Designing a minibinder against phosphopantetheine adenylyltransferase

The starting design was an 86-residue minibinder that laid a helix and an acidic loop against phosphopantetheine adenylyltransferase from a Clostridiales bacterium, an enzyme of coenzyme A biosynthesis. All structures and binding outcomes described here were computed rather than measured.

Target sequence: MKLLFPGSFDPITLGHMDLIERAAQIADELHVVSFDNAAKRYLLSKEERLMLMQKATAHLGNVIVDSSDGMQVAYCREHGIGCVLRGLRNEMDLLYERDIAAANRQLGGLETLFLLSAPSVAHISSSVVRELVAFSADLTGFVPECVREYIQKLTH

Starting design: MFEKYKEEFEDLPDQLKNKALKEYGYDDEELVRFLKQFALAFAVELGGYGDDDGDDQLDMDNEEDFKKALKVLKENKEKIYEVFSQ

Folding the sequences together gives this model.
């Protein structure tokens, strides 16, 4: 089974890694793909995000890191992917994601699989990390070590 | 209700418009619900709302948020239509 795990990954976090590591045990291939949106401002460049995604997942042999400017449906058609993976941190995520999953099925026949975030990381998001960066706060416990080291160099 | 969003409904790809009119053409509330569903999906994918960043999720029962999603649909019509040409 091939899975797509889409996002901005700006940056990749321990919340993402919880889902990636668990999904990699289930799937034959897990595509971890950054989808760029021209209207969105990023902390990290596309190249920086891809480099950190690759470093963070290097221990997982069936993870494919990629980026795309297109729609998820188009990516899935090109790579023979039938399922999108999403994480659920809370009830608000469930209500939100349920409606999106229904639409995605009609757009291209894509199924959506959900994993519940582990309680220990359910508070982690890239937006929280970006706020911590803005305040020069310690990122330990929020991001992979390679990400913490890289961002620390940027602030020095 | 639907009259308020008629122009935005026309921004949907023809396949989706035809499906909505066939199934819900007599029910304005269902047409608006259909439009909300796909505007949200496109806003997530193309507008970055509720992406892995978490706190930009749209409440489609809020008119301001619904208008944000409709703006994404309008601004990205060409990319959206390419999906339905395949």
């Amino acid at each position: 089974m091939k899975l797509l795990f889409p996002g901005s990954f700006d940056p990749i976090t321990l919340g993402h890694m919880d889902l990636i590591e668990r999904a990699a045990q289930i799937a034959d291939e897990l595509h971890v793909v950054s989808f760029d949106n021209a209207a969105k401002r990023y902390l990290l460049s596309k190249e920086e995000r891809l480099m950190l995604m690759q470093k963070a997942t290097a221990h997982l042999g069936n993870v494919i890191v990629d980026s795309s400017d297109g729609m998820q449906v188009a990516y899935c058609r090109e790579h023979g992917i039938g399922c999108v993976l999403r994480g659920l941190r809370n009830e608000m995520d469930l209500l939100y994601e349920r409606d999106i999953a229904a639409a995605n099925r009609q757009l291209g026949g894509l199924e959506t699989l959900f994993l519940l975030s582990a309680p220990s990381v359910a508070h982690i998001s890239s937006s929280v990390v970006r706020e911590l960066v803005a305040f020069s706060a310690d990122l330990t416990g929020f991001v992979p070590e390679c990400v913490r080291e890289y961002i620390q160099k940027l602030t020095h | 209700m639907f009259e308020k969003y008629k122009e935005e409904f026309e921004d949907l790809p023809d396949q989706l418009k035809n499906k909505a009119l066939k199934e819900y053409g007599y029910d304005d509330e269902e047409l608006v619900r259909f439009l909300k569903q796909f505007a949200l999906a496109f806003a997530v994918e193309l507008g970055g709302y509720g992406d892995d960043d978490g706190d930009d999720q749209l409440d489609m029962d809020n008119e301001e948020d619904f208008k944000k999603a409709l703006k994404v649909l309008k601004e990205n019509k060409e990319k959206i239509y390419e999906v339905f040409s395949q």

The binder's third helix set Phe38, Leu40, Phe42, Val44 and Leu46 against a largely nonpolar target surface formed by Met71, Tyr96, Ile100, Ala103 and Leu107. In the following loop, binder Asp51, Asp52 and Asp53 reached target Ser8, His16, Lys40 and Arg130. From the fourth helix, binder Val83 and Phe84 added packing on target Met71 and Leu107. Each variant was built on the current lead, initially this design, and compared with it.

1. K19G/E45L was predicted to be very harmful, and the starting design stayed. Binder Lys19 had rested on target Gln106, whereas glycine made no lasting contact. Binder Glu45 had packed against target Met71 and Gln72 and hydrogen-bonded to the Gln72 backbone; leucine kept only the Gln72 packing. Losing that polar anchor may have mattered, but so may placing a flexible glycine in the second helix.

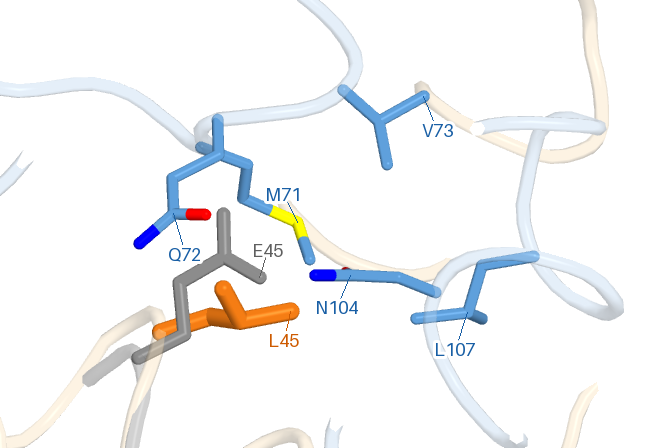
The E45L change beside target Met71, Gln72, Val73, Asn104 and Leu107, with the old side chain gray, the new one orange and target residues blue. In every panel, a dashed line is a polar contact in that particular model; the description keeps to bonds found in a majority of the models.

2. E45A/Y49V also underperformed in silico by a wide margin and was dropped. Alanine at binder position 45 could not make the side-chain hydrogen bond and only grazed target Gly70 and Met71. In the loop, Val49 was as marginal against target Tyr96 as the tyrosine had been. The contacts pointed to position 45 as the likelier cause, although neither change was tested alone.

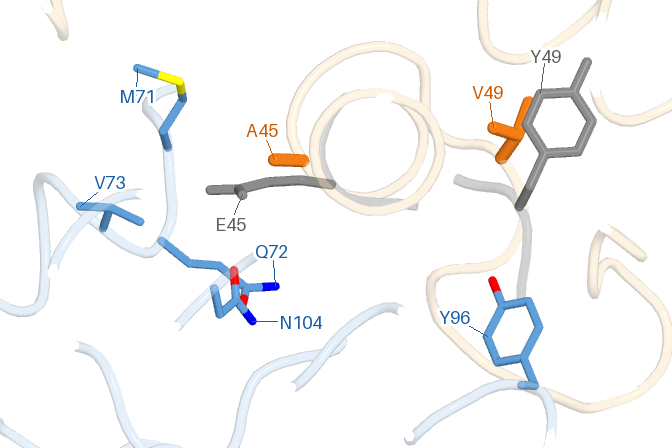
E45A/Y49V with target Met71, Gln72, Val73, Tyr96 and Asn104.

3. Q57M was predicted to be harmless but brought no gain, so it was not kept. Gln57, in the binder's loop, had hydrogen-bonded to target Asp93 and leaned on Tyr96. Methionine, similar in length but nonpolar, retained only the packing, suggesting that this hydrogen bond contributed little.

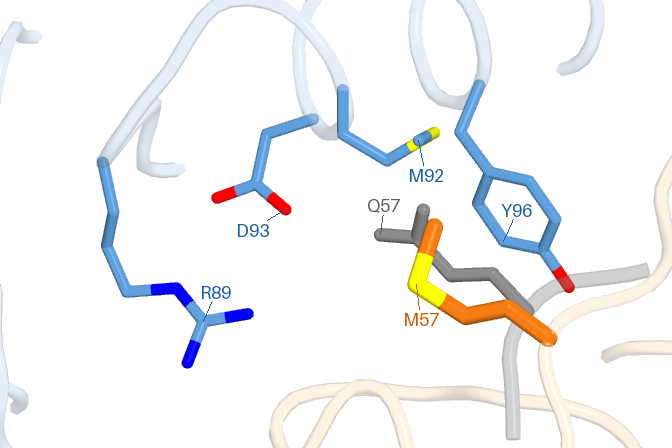
Q57M near target Arg89, Met92, Asp93 and Tyr96.

4. L46D plainly underperformed in silico and was set aside. At the end of the binder's third helix, Leu46 had packed on target Met71 and made a backbone hydrogen bond to Asn37. Aspartate lost both, merely brushing target Asn37 and Ala39. A short, charged side chain was probably a poor substitute for leucine against a methionine.

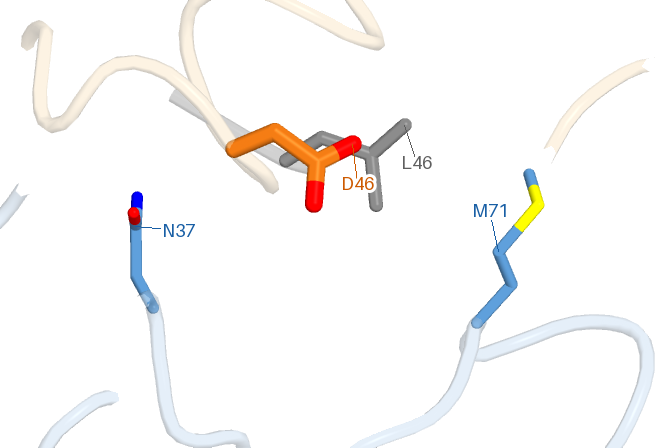
L46D with target Asn37 and Met71.

5. E45Q was predicted to be helpful and became the current lead. Glutamine preserved the packing on target Met71 and Gln72 and the bond to the Gln72 backbone, while adding hydrogen bonds to the Val73 backbone and to Asn104. An amide can donate as well as accept hydrogen bonds, and it carries no charge to bury, which likely suited this site. The binder's loop also gained backbone bonds to target Arg86 and Tyr96, though its Asp53 lost the salt bridge to Arg130.

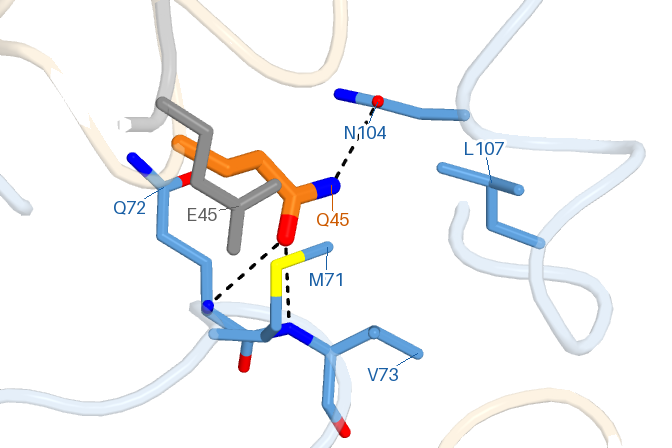
E45Q among target Met71, Gln72, Val73, Asn104 and Leu107.

6. L46D, now made alongside Gln45, underperformed heavily in silico and was again discarded. The packing on target Met71 gave way to glancing contact with Asn37 and Ala39, and the neighboring binder Gln45 lost its bond to the target's Val73 backbone. In this lead, Leu46 had no bond to Asn37 to lose, which strengthened the inference that its nonpolar packing was what counted.

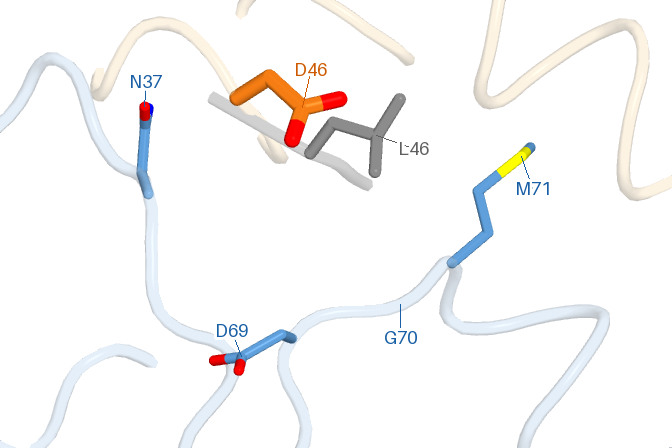
L46D near target Asn37, Asp69, Gly70 and Met71.

7. G54Y performed about level with the current lead in silico and was not adopted. Gly54, in the binder's loop, had scarcely reached target Arg89, and the tyrosine now lay against it. Next door, binder Asp53 exchanged contacts with target Arg89, Ser125 and Ser126 for bonds to Ser127 and Arg130. The loop seemed to have traded interactions without a net gain.

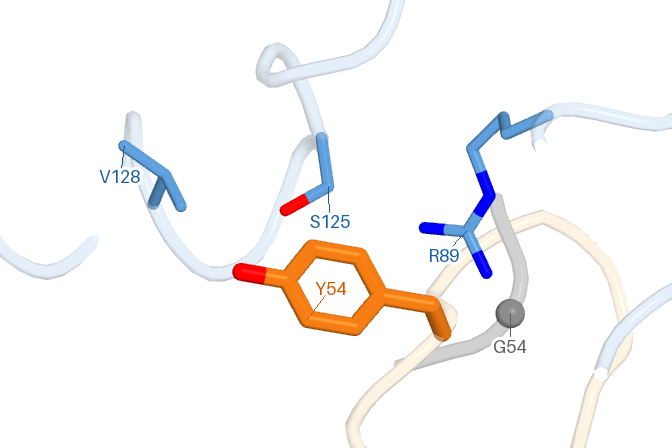
G54Y with target Arg89, Ser125 and Val128.

8. Combining G54Y/Q57M was likewise predicted to be harmless, leaving the current lead in place. This time binder Tyr54 packed against target Arg89, Asp93, Tyr96 and Glu97, and hydrogen-bonded to Glu97 and the Gly87 backbone. Binder Met57 stayed on target Tyr96 without the bond to Asp93, while binder Gln45 lost its bond to Val73. Such losses may have offset the tyrosine's gains; a well-connected new side chain did not guarantee a better design.

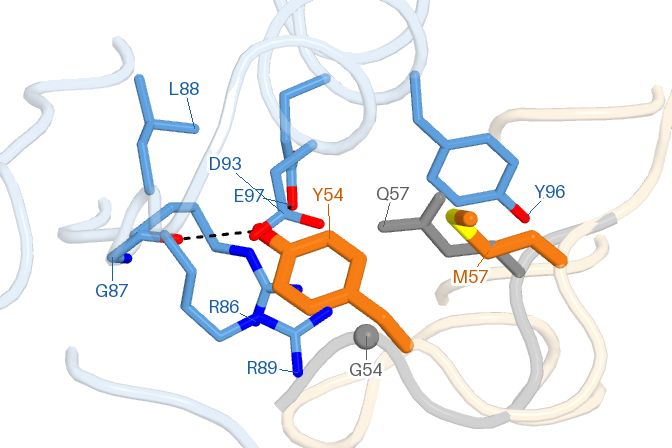
G54Y/Q57M with target Arg86, Gly87, Arg89, Asp93, Tyr96 and Glu97.

9. F38H/Y49P outperformed the current lead in silico and replaced it. On the binder's third helix, Phe38 had packed against target Ala103, Gln106 and Leu107; histidine kept Ala103 and hydrogen-bonded to Gln106. Binder Pro49 gave up the tyrosine's backbone bond to target Tyr96 and had no persistent target contact. Nearby, binder Gly47 gained a backbone bond to target Lys40, and Gln45 a backbone-to-backbone bond with target Gln72. Proline may have stiffened the loop favorably, but the credit could not be divided between the changes.

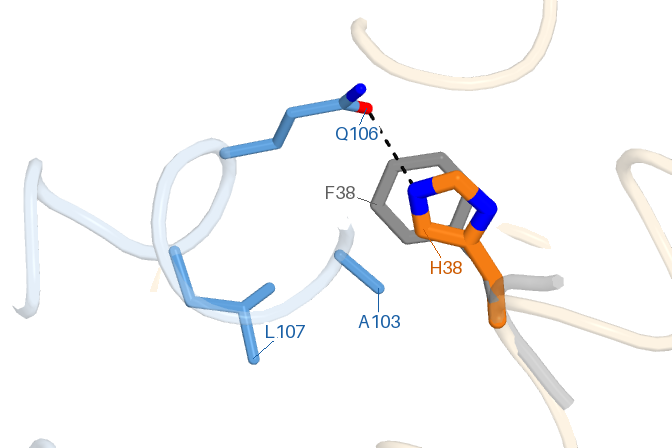
F38H beside target Ala103, Gln106 and Leu107.

10. Q57M, repeated on this new lead, again made no appreciable difference in silico and was left out. Methionine replaced the hydrogen bond to target Asp93 with packing across Met92, Asp93 and Tyr96. Both side chains could lie on Tyr96, which may explain why they were interchangeable.

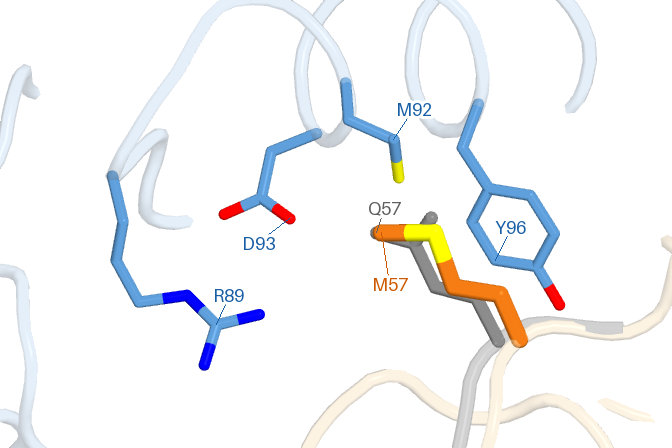
Q57M with target Arg89, Met92, Asp93 and Tyr96.

11. For G54Y, the prediction was once more harmless, and glycine was retained. Where glycine had only skimmed target Arg89 and Asp93, tyrosine packed on Arg89, but binder Asp53 lost its backbone bond to that arginine. The position apparently had room for a ring without needing one.

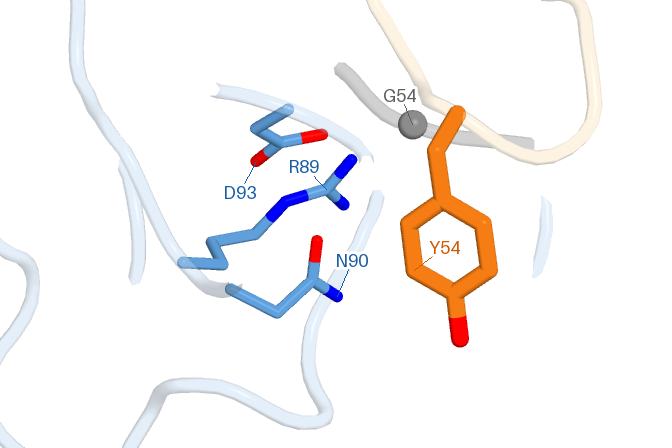
G54Y near target Arg89, Asn90 and Asp93.

12. D55K/D56N was predicted to be harmful and was not carried forward. In the binder's loop, Asp55 had hydrogen-bonded to target Ser125 and packed on Ser127, while Asp56 had formed a salt bridge with target Arg130. Lysine and asparagine made only faint contact with this patch. Making the loop more positive beside an arginine was plausibly unfavorable, though either change could have been responsible.

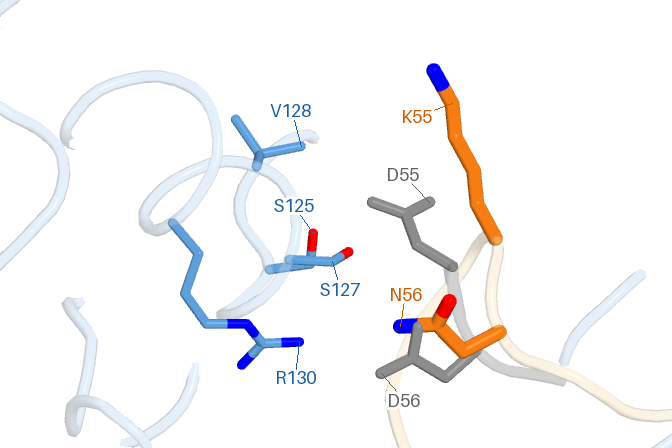
D55K/D56N with target Ser125, Ser127, Val128 and Arg130.

13. H38V outperformed the current lead in silico and took its place. Valine abandoned histidine's contacts with target Ala103 and Gln106 and packed on Leu107 instead. Binder Phe34 also gained contact with Leu107, and binder Gln45 shifted its packing from Leu107 to target Val73 and Asn104. A compact nonpolar side chain may have let the helix settle better, and the hydrogen bond to Gln106 was evidently dispensable.

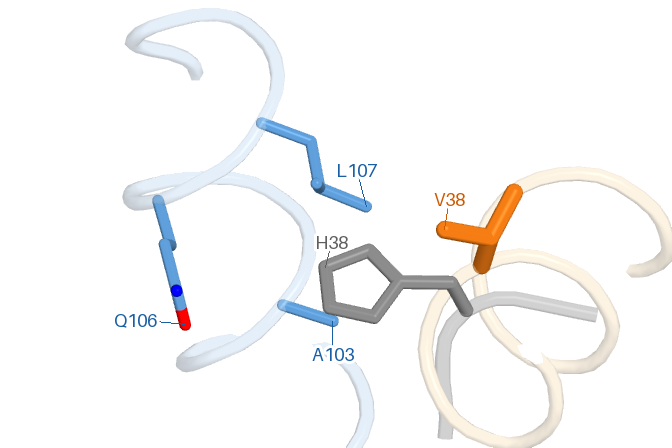
H38V beside target Ala103, Gln106 and Leu107.

14. L58F/E75D was predicted to be strongly harmful, so the current lead stood. Leu58, in the binder's loop, had hardly met target Tyr96, and phenylalanine gained a backbone hydrogen bond to it. In the binder's fourth helix, Asp75 lost the glutamate's slight contact with target Ala39. These small differences did not explain the drop, but the bonds from binder Gly47 to target Lys40 and from the Gln45 backbone to target Gln72 also vanished, hinting at an indirect effect.

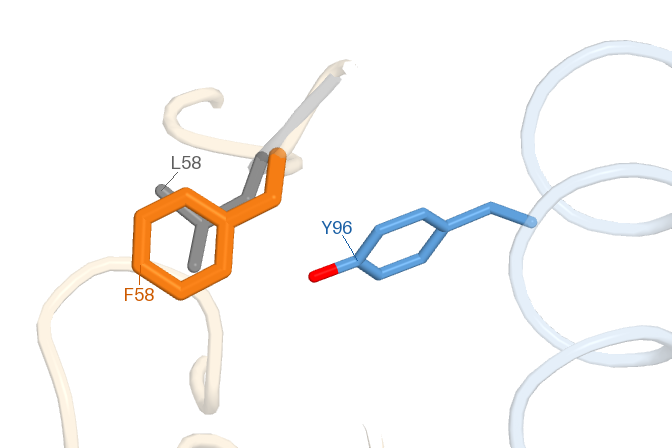
L58F with target Tyr96.

15. L58I alone fell far short of the current lead in silico and was rejected. Isoleucine, like leucine, was only on the fringe of target Tyr96, so direct contact offered no explanation. Elsewhere, binder Gly47, Asp51 and Asp53 lost hydrogen bonds to target Lys40, Arg86 and His16, respectively. Leucine's particular shape may have supported the loop in a way that neither isoleucine, branched nearer the backbone, nor the bulkier phenylalanine could.

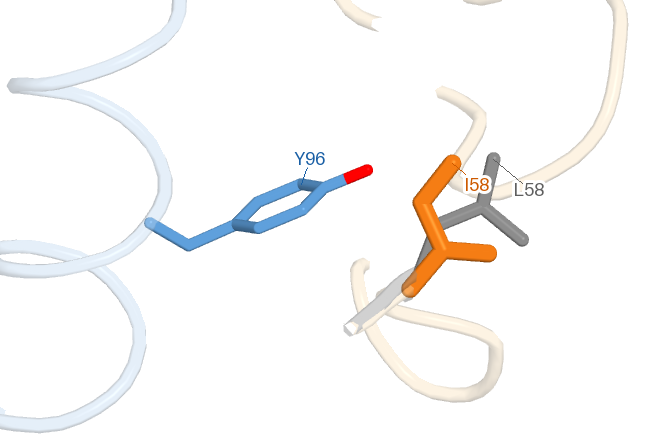
L58I with target Tyr96.

The best design overall was variant 13, which carried F38V/E45Q/Y49P relative to the start. It far outperformed the starting design in silico, and its interface was predicted with confidence.

Final design: MFEKYKEEFEDLPDQLKNKALKEYGYDDEELVRFLKQVALAFAVQLGGPGDDDGDDQLDMDNEEDFKKALKVLKENKEKIYEVFSQ

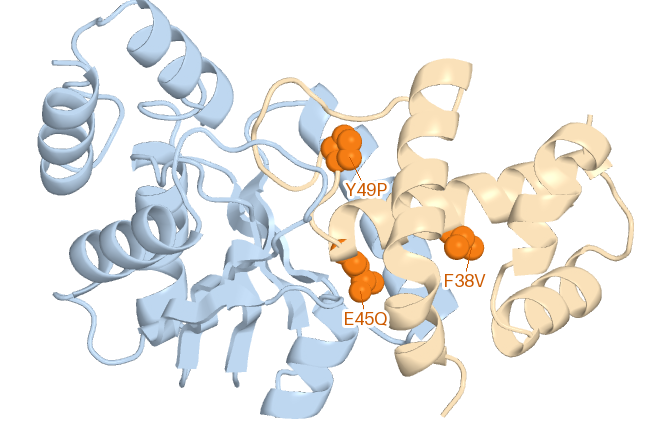
The whole final complex, with the target pale blue, the binder pale orange and side chains that differ from the start as orange spheres.

For this target, the predictions favored a nonpolar helical face with a well-placed amide. Binder Phe34, Val38, Phe42 and Phe84 covered target Leu107, binder Leu40 and Val44 covered target Ile100, and binder Phe42, Leu46, Ile80 and Val83 surrounded target Met71. Of these positions, only 38 and 46 were varied: valine was preferred to histidine at 38, and leucine to aspartate at 46. At binder position 45, glutamine was the best residue tried, bonding to target Gln72, Val73 and Asn104.

The predictions also favored keeping the binder's loop acidic, with Asp51, Asp52, Asp53 and Asp55 engaging target Ser8, Phe9, His16, Lys40 and Ser125 through Ser127. Binder Pro49 belonged to the best design but was never tested alone, and positions 54 and 57 accepted tyrosine and methionine without benefit. The models argued against aspartate at 46, against replacing Asp55 and Asp56 together with non-acidic residues and, less certainly, against nonpolar residues at 45. They also argued for leaving Leu58 alone, even though it made almost no contact with the target.